DinB-like domain-containing protein, from Bacilli

Target sequence: MEHNLKVREELLQVIEGLTDEQINEVVEDGKWTIAQVLEHLYLTEKIVVRSFSGAQHITAENPVKLRKVHLTQDRSQKVNAPKFLVPSNEYQTVEQLSEKLKKSRESLQAFMSEVSENDLNGKFLPHPFFDKLTLNQWVEFLGYHEKRHIAQIEELKMALGR
Starting binder sequence: DFEDMTKEELLEMLLEQFEEYLKQFKKQKEELLEYAKENGMSEEEVKEALAKLRSDNFIVFMLFLGWYEAIKNNDNGNGDFF

Here is the predicted structure of the unmutated complex.
Amino acid sequence: MEHNLKVREELLQVIEGLTDEQINEVVEDGKWTIAQVLEHLYLTEKIVVRSFSGAQHITAENPVKLRKVHLTQDRSQKVNAPKFLVPSNEYQTVEQLSEKLKKSRESLQAFMSEVSENDLNGKFLPHPFFDKLTLNQWVEFLGYHEKRHIAQIEELKMALGR
Amino acid sequence: DFEDMTKEELLEMLLEQFEEYLKQFKKQKEELLEYAKENGMSEEEVKEALAKLRSDNFIVFMLFLGWYEAIKNNDNGNGDFF
């Protein structure tokens, strides 16, 4: 989890000093606001952690290869979010979104405190682009996914004149 | 790796993953029923264990459907929402 913690510190630093109005400002029609990106991060972490209970054991017949999970942060290819990870259009405050992000992080930390090393590295879930990831690689994915969206937030800040 | 795959190739891979996941779920169910028989689990204990197994796998099935739809409906350049 060290990378996830470092990236979250970076996220909070990148949004530091932004007002509620700034994070809800529409920069371009059809693009997410900063608030929507933050909610998407919350939804992704929350739902991914909840999926961990459905993970399956790795077997010799069903091996999991090492994957370049860090490529998640590369934004040269863009893909729609599934509907259950699409943020709402509602106005949300910095405080509301910070609380959501805290709650999803607490669920990840609770999972990490309870999971065995054998399950963390010996169970997997399917991934739409990496084929299969161990639960440990899924936690790494969440870190790189957050870093990908920090870059998106930085672009939105530039467009706002920040 | 996945950077060079077409939409159709990604969808085919995702369907293969789903089929494999479903096969393993069926195997897990069979193993649970065998374990229950060997260890004398009550009818209520078996029902509850099966319900939990289904509940845990339901979230993963919902992820599969969501990813399939997102890839199928992807129109390049609409946004960075991965």

Both the complexes and the verdicts below are computed, by a model that scores predicted interfaces; nothing here is measured.

Take the starting binder as the first baseline; every swap is made in the binder. What happens with E69K, late in helix 2, and F82V, at the very C-terminal end?
Result: this candidate is less likely to bind, by the model, so the baseline stays. F82 packs on target V79, F129 and R148, while V82 keeps only F129. Residue 69 is marginal: E69 just reaches target K83, and K69 touches nothing steadily. The smaller, non-aromatic valine probably fills less of the pocket.

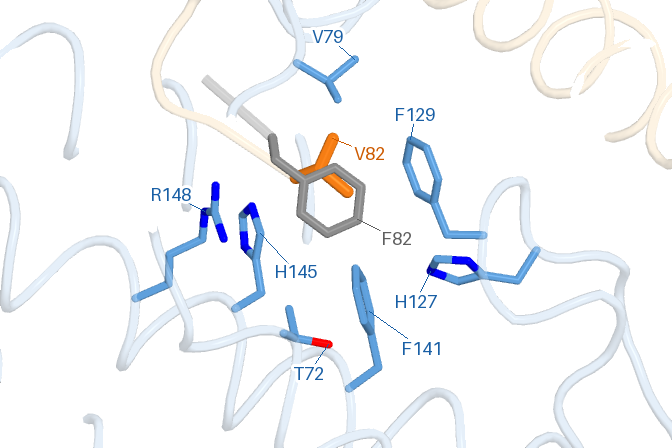
F82V at the binder's C-terminus, with the old side chain in gray, the new one in orange and target residues including V79, F129 and R148 in blue. Dashes in these pictures mark polar contacts in a single prediction; the discussion ignores those that don't recur across predictions.

Suppose the same terminal position takes leucine, F82L, and helix 2 is trimmed with V60A. Does the interface tolerate both?
Result: a predicted loss, and the baseline is unchanged. In the baseline, V60 packs on target G54, L125 and P126, and F82 on V79, F129 and R148. The model gives no reliable pose for the new pair, so the replacement contacts can't be read. Both swaps remove bulk or aromaticity, which may be the trouble, but neither is tested alone.

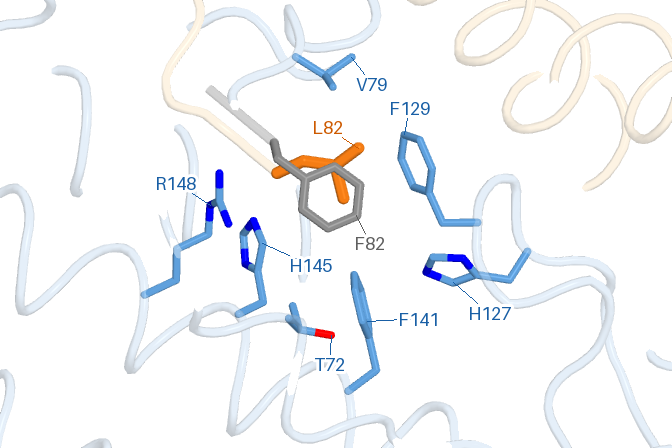
F82L, drawn with target residues V79, F129, F141 and R148.

Now F82L returns with two helix 2 swaps, W67L and E69Y. What does a smaller residue at 67 do?
Result: the candidate scores far below the baseline, which is kept. W67 lies across target P126, H127, P128 and W138, whereas E69 has only a glancing contact with K83. Again the new pose is too uncertain to interpret. Losing two large aromatic side chains is a plausible cause, though the share of each swap is unknown.

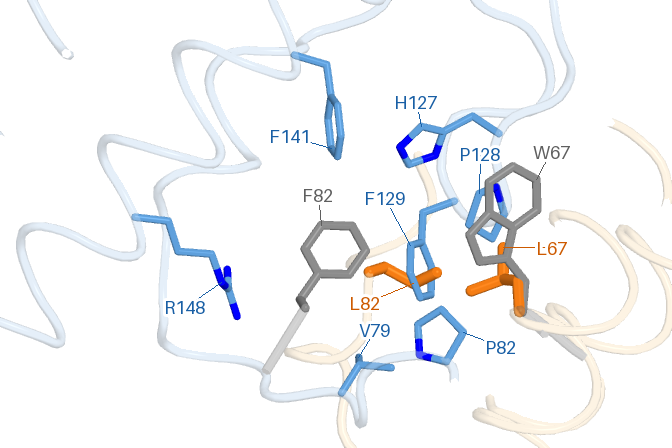
F82L and W67L, laid onto the baseline's pose, with target residues P82, P128, F129 and R148.

Can the hydrophobic core be reshaped gently, with L14I in helix 1 and A70V in helix 2?
Result: this pair is predicted to weaken binding, and the baseline remains. L14 packs on target P128, and A70 on N80 and P82. No dependable pose comes back for the variant, so the contacts alone don't explain the loss. One guess is that the slightly larger valine crowds a close-packed spot.

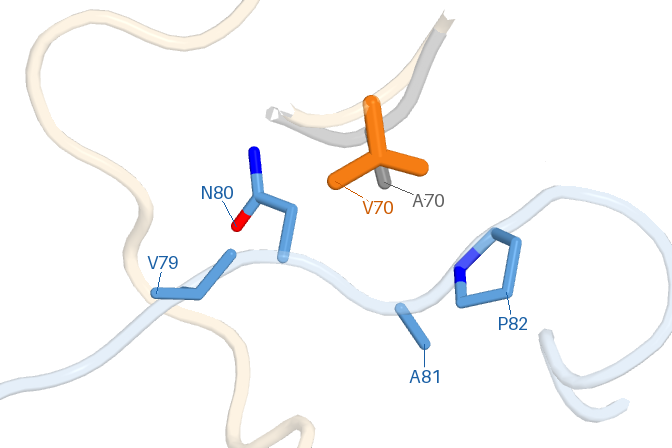
A70V in helix 2, beside target residues N80, A81 and P82.

What if the two ends change together: F2P near the N-terminus and G79D in the C-terminal loop?
Result: a predicted gain, and this candidate becomes the baseline. F2 packs on target R67, F129, F130 and D131; P2 keeps only F129. G79 has little beyond a light touch on V79, while D79 comes near W32, K78, V79 and Q152. An acid near the basic K78 may help, but the gain belongs to the pair.

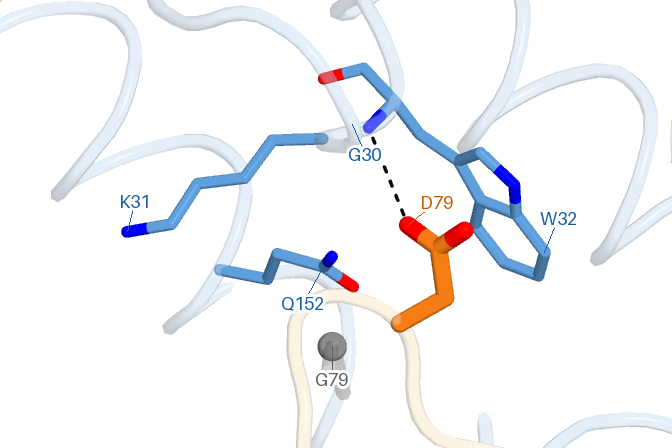
G79D in the C-terminal loop, near target residues K31, W32 and Q152.

Three polar swaps come next: G66S and N73H in helix 2, and N78E in the loop that follows. Is more polarity useful here?
Result: the model places this candidate below the baseline, which holds. S66 gains packing on target P82 and F84. H73, however, loses the backbone H-bond that N73 makes to target N80, and E78 loses both the side-chain H-bond to the backbone of G30 and the packing on K31. Those lost polar contacts may outweigh the gain.

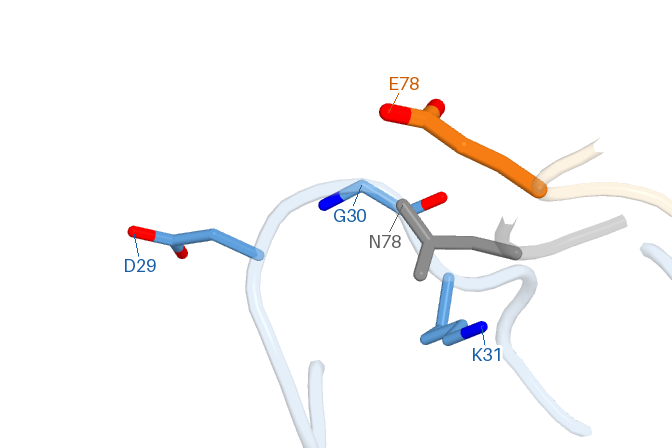
N78E in the loop, with target residues D29, G30 and K31.

How does the binder fare when charges are placed at both ends, with E3R and F81D?
Result: more likely to bind, by the model; the pair is carried forward. E3 only brushes target K68 and L71, but R3 forms a salt bridge with target D74 and packs on Q77. F81 packs on P82 and L85, and D81 trades that for a salt bridge with R148. Opposite charges now meet at both sites, a likely reason, with the credit shared.

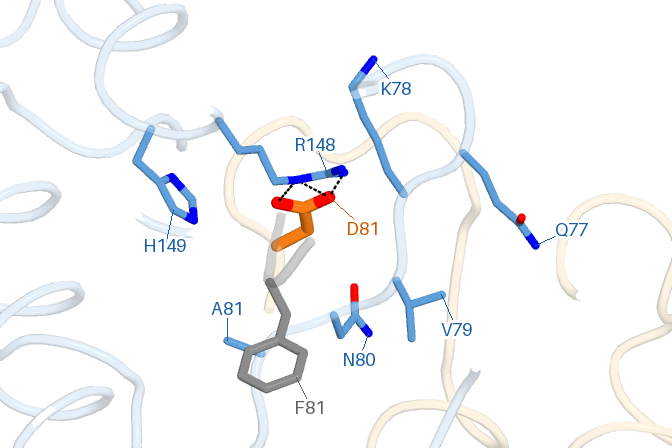
F81D in the C-terminal loop, with target residues K78, V79 and R148.

Is a small polar residue enough at the terminus? Try F82T together with N74A, just after helix 2.
Result: binding is predicted to weaken, and the baseline survives. F82 now packs on target T72, F129, F141, H145 and R148; T82 retains only its backbone pairing with V79. N74's side chain H-bonds to the backbone of K78 and N80, which alanine can't do. Lost aromatic packing and lost H-bonds both fit the drop.

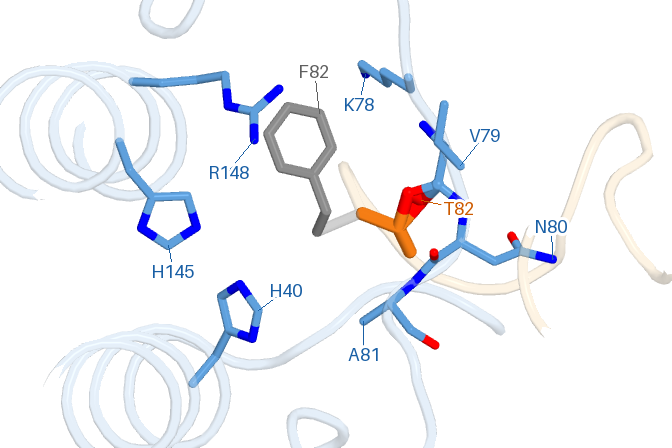
F82T at the C-terminus, with target residues H40, V79, H145 and R148.

What do two quieter swaps do, P2A near the N-terminus and F25Y in helix 1?
Result: no real change in the predicted score, so the baseline stays put. A2 packs on target F129 just as P2 does, and residue 25 lies at the fringe, lightly touching Q56 as either phenylalanine or tyrosine. Near-identical contacts probably explain the near-identical score.

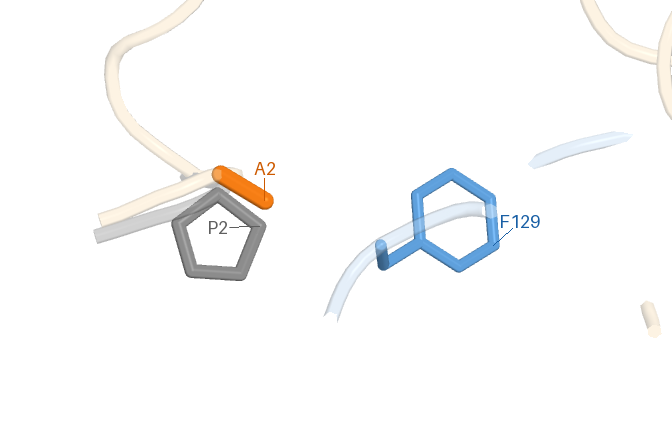
P2A near the N-terminus, beside target residue F129.

Consider L63M in helix 2 and D80N in the C-terminal loop. Does exchanging an acid for its neutral amide matter?
Result: the candidate scores above the baseline and replaces it. M63 keeps L63's packing on target I47 and adds S51 and F84. N80 H-bonds through its side chain to the backbone of both G30 and W32, where D80 reaches only W32, though its H-bond to Q152 goes. A flexible side chain and a neutral amide seem to suit these spots, but the two aren't separated.

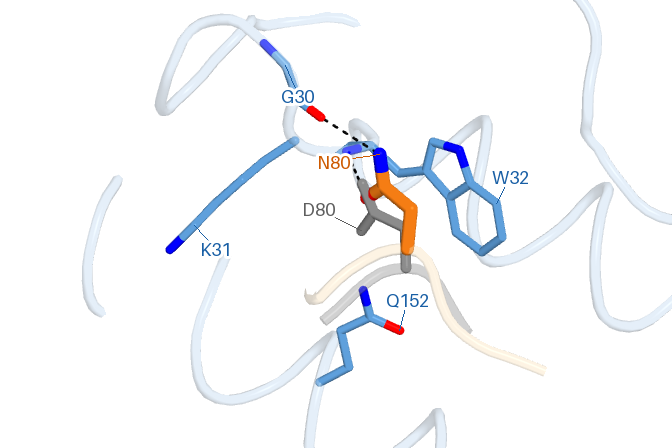
D80N in the C-terminal loop, with target residues G30, K31, W32 and Q152.

Could aromatic rings add grip to the N-terminal half, through P2Y and, in helix 1, Q17H?
Result: level with the baseline, by the model, so nothing is adopted. Y2 packs on target F129 and F130, exactly as P2 does. H17 keeps its hold on D131 and adds packing on K132, but gives up the H-bond to the backbone of H127. Gains and losses appear to cancel.

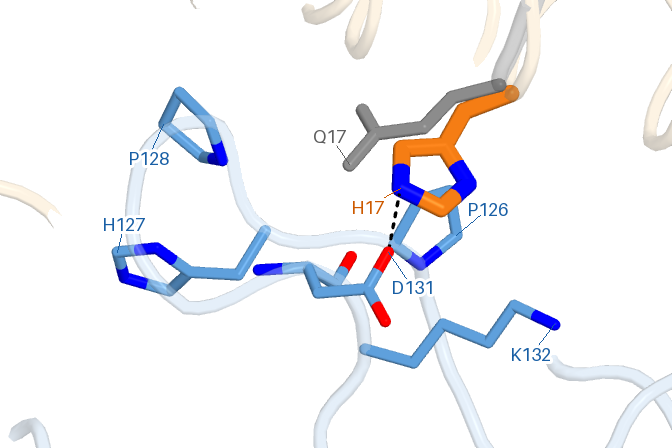
Q17H in helix 1, with target residues P126, H127, D131 and K132.

What if position 81 goes back to phenylalanine, D81F, alongside N57S in helix 2?
Result: the predicted score hardly moves, and the baseline is retained. D81's salt bridge with target R148 disappears, yet F81 packs on V79 and R148 and its backbone H-bonds to H40 and H149. N57 has only a faint contact with G54, and S57 has none. Packing may be compensating for the lost charge pair.

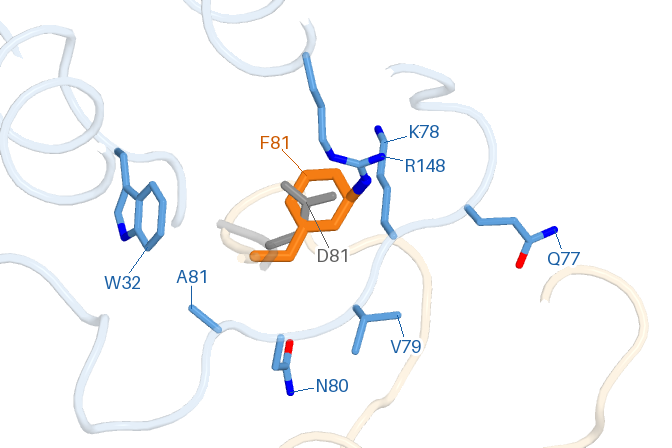
D81F in the C-terminal loop, with target residues K78, V79 and R148.

And if position 79 reverts too, with D79G, while E19K alters helix 1?
Result: roughly a tie in the model's scoring, and the baseline carries on. D79 forms salt bridges with target K31 and K78 but also lies close to the acidic E155; G79 keeps only the backbone H-bond to Q152. Residue 19 touches nothing either way. Removing attraction and repulsion together may leave little net effect.

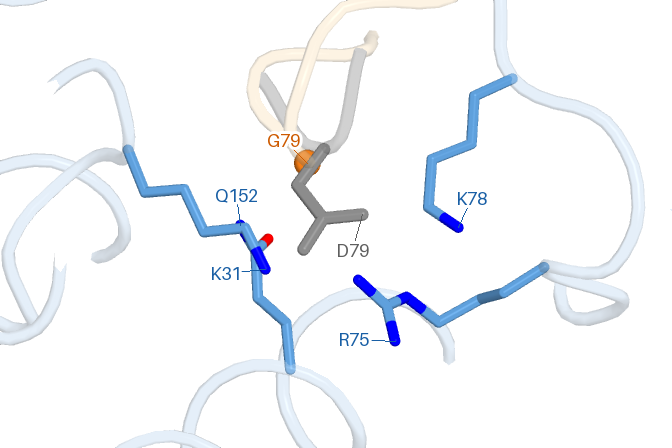
D79G in the C-terminal loop, with target residues K31, R75, K78 and Q152.

Three swaps now fall along helix 1: E16R, Q28E and E31L. Which of them even meets the target?
Result: the trio is predicted to strengthen binding and becomes the baseline. E16 has no steady contact, whereas R16 forms a salt bridge with target D131, despite lying near the like-charged K132. Residue 28 barely meets Q56 before and after, and residue 31 meets nothing. The new charge pair is the likeliest source, though no candidate isolates it.

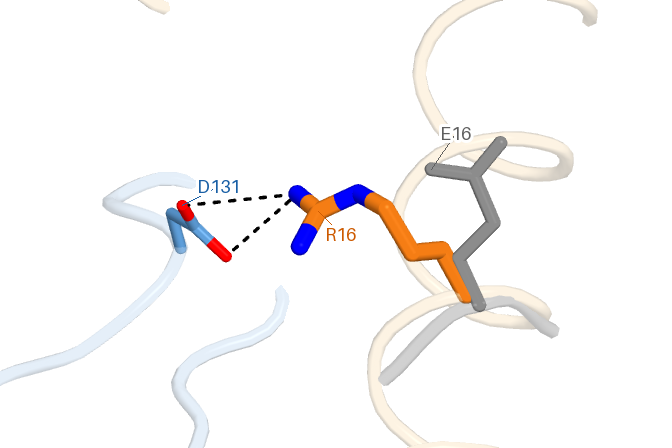
E16R in helix 1, beside target residue D131.

What follows from restoring two acids, R3E near the N-terminus and N80D in the C-terminal loop?
Result: a predicted loss; the baseline stands. R3's salt bridge with target D74 vanishes, leaving E3 a backbone H-bond to Q77. D80 keeps its backbone pairing with A81 but loses the side-chain H-bonds to the backbone of G30 and W32. An acid can't pair with the acidic D74, which may account for part of the drop.

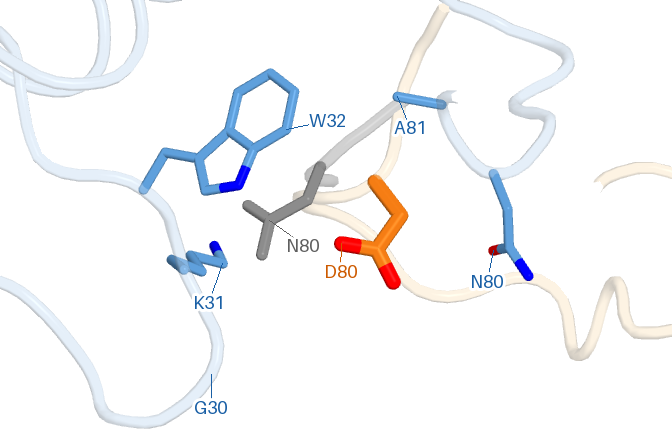
N80D in the C-terminal loop, with target residues G30, K31, W32 and A81.

Can a charged residue replace a greasy one in helix 1, with L10R, while L65K changes helix 2?
Result: about even with the baseline, which is not replaced. L10 packs on target F129; R10 still does, and its side chain adds an H-bond to the backbone of P128. Residue 65 has no steady contact in either form. Arginine's long side chain can pack as well as H-bond, which may be why the swap is tolerated.

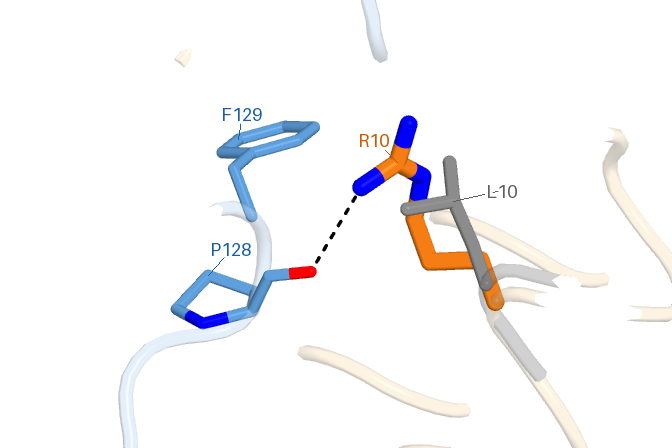
L10R in helix 1, with target residues P128 and F129.

Last, can bulk be moved within helix 2, with W67L giving it up and I71F adding it?
Result: the candidate falls below the baseline in predicted binding, and the baseline is final. F71 does gain packing on target V79, P128 and F129. But L67 holds only P82 and P128, where W67 also covers F84, P126 and W138, and Q17 loses its contacts with D131. The new ring apparently doesn't make up for the lost one.

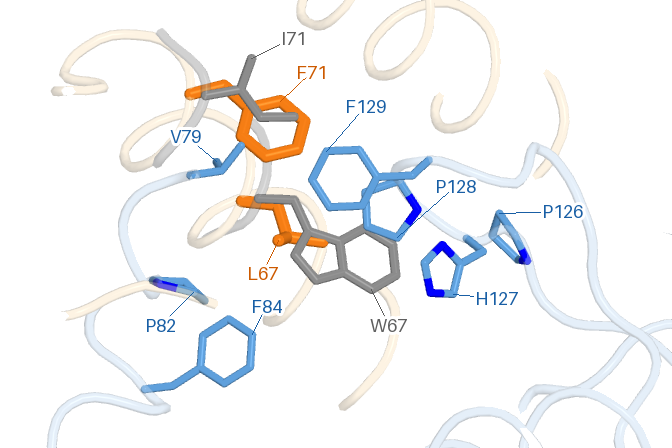
W67L and I71F in helix 2, with target residues P82, F84, P126, P128 and F129.

The overall best is therefore the baseline set by E16R, Q28E and E31L, which also carries F2P, E3R, L63M, G79D, D80N and F81D. By the model, it scores far above the starting binder.
Final binder sequence: DPRDMTKEELLEMLLRQFEEYLKQFKKEKELLLEYAKENGMSEEEVKEALAKLRSDNFIVFMMFLGWYEAIKNNDNGNDNDF

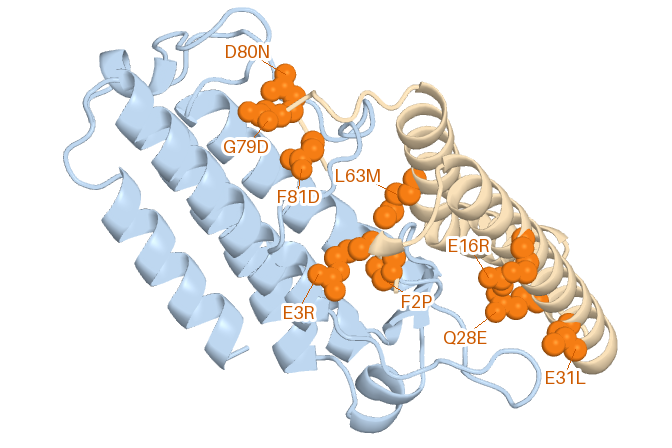
The whole final complex, with the target in pale blue, the binder in pale orange and the side chains that differ from the start as orange spheres.

So what does this target want from a binder? The predictions favor large aromatics at two binder positions. W67 covers target prolines 82, 126 and 128 along with F84 and W138, and F82 sits among V79, F129 and neighboring residues. Every candidate that shrinks either one scores lower, though always with other swaps alongside.

Around that core, the predictions favor charges opposite to the target's: R3 for D74 and R16 for D131. The case for R3 is the firmer, since arginine arrives in a gain and leaves in a loss, each time with a partner swap. N80 shows the same pattern, favoring a neutral amide that H-bonds to the backbone of G30 and W32. N74 and N78 also make side-chain H-bonds to target backbone in the baselines where they are replaced, and are best kept. M63 looks useful for packing on I47, S51 and F84, but is untested alone.

Other positions are forgiving. Residue 2 scores alike as proline, alanine or tyrosine, residue 10 accepts leucine or arginine, and residue 17 accepts glutamine or histidine. Acids at 79 and 81 arrive in gains, yet reverting either costs little, so they look helpful rather than essential.

What to avoid, on these predictions, is trimming W67 or F82, placing an acid at position 3 or 80, and disturbing the packed helix positions 14, 60 and 70, where the evidence is a single paired loss each.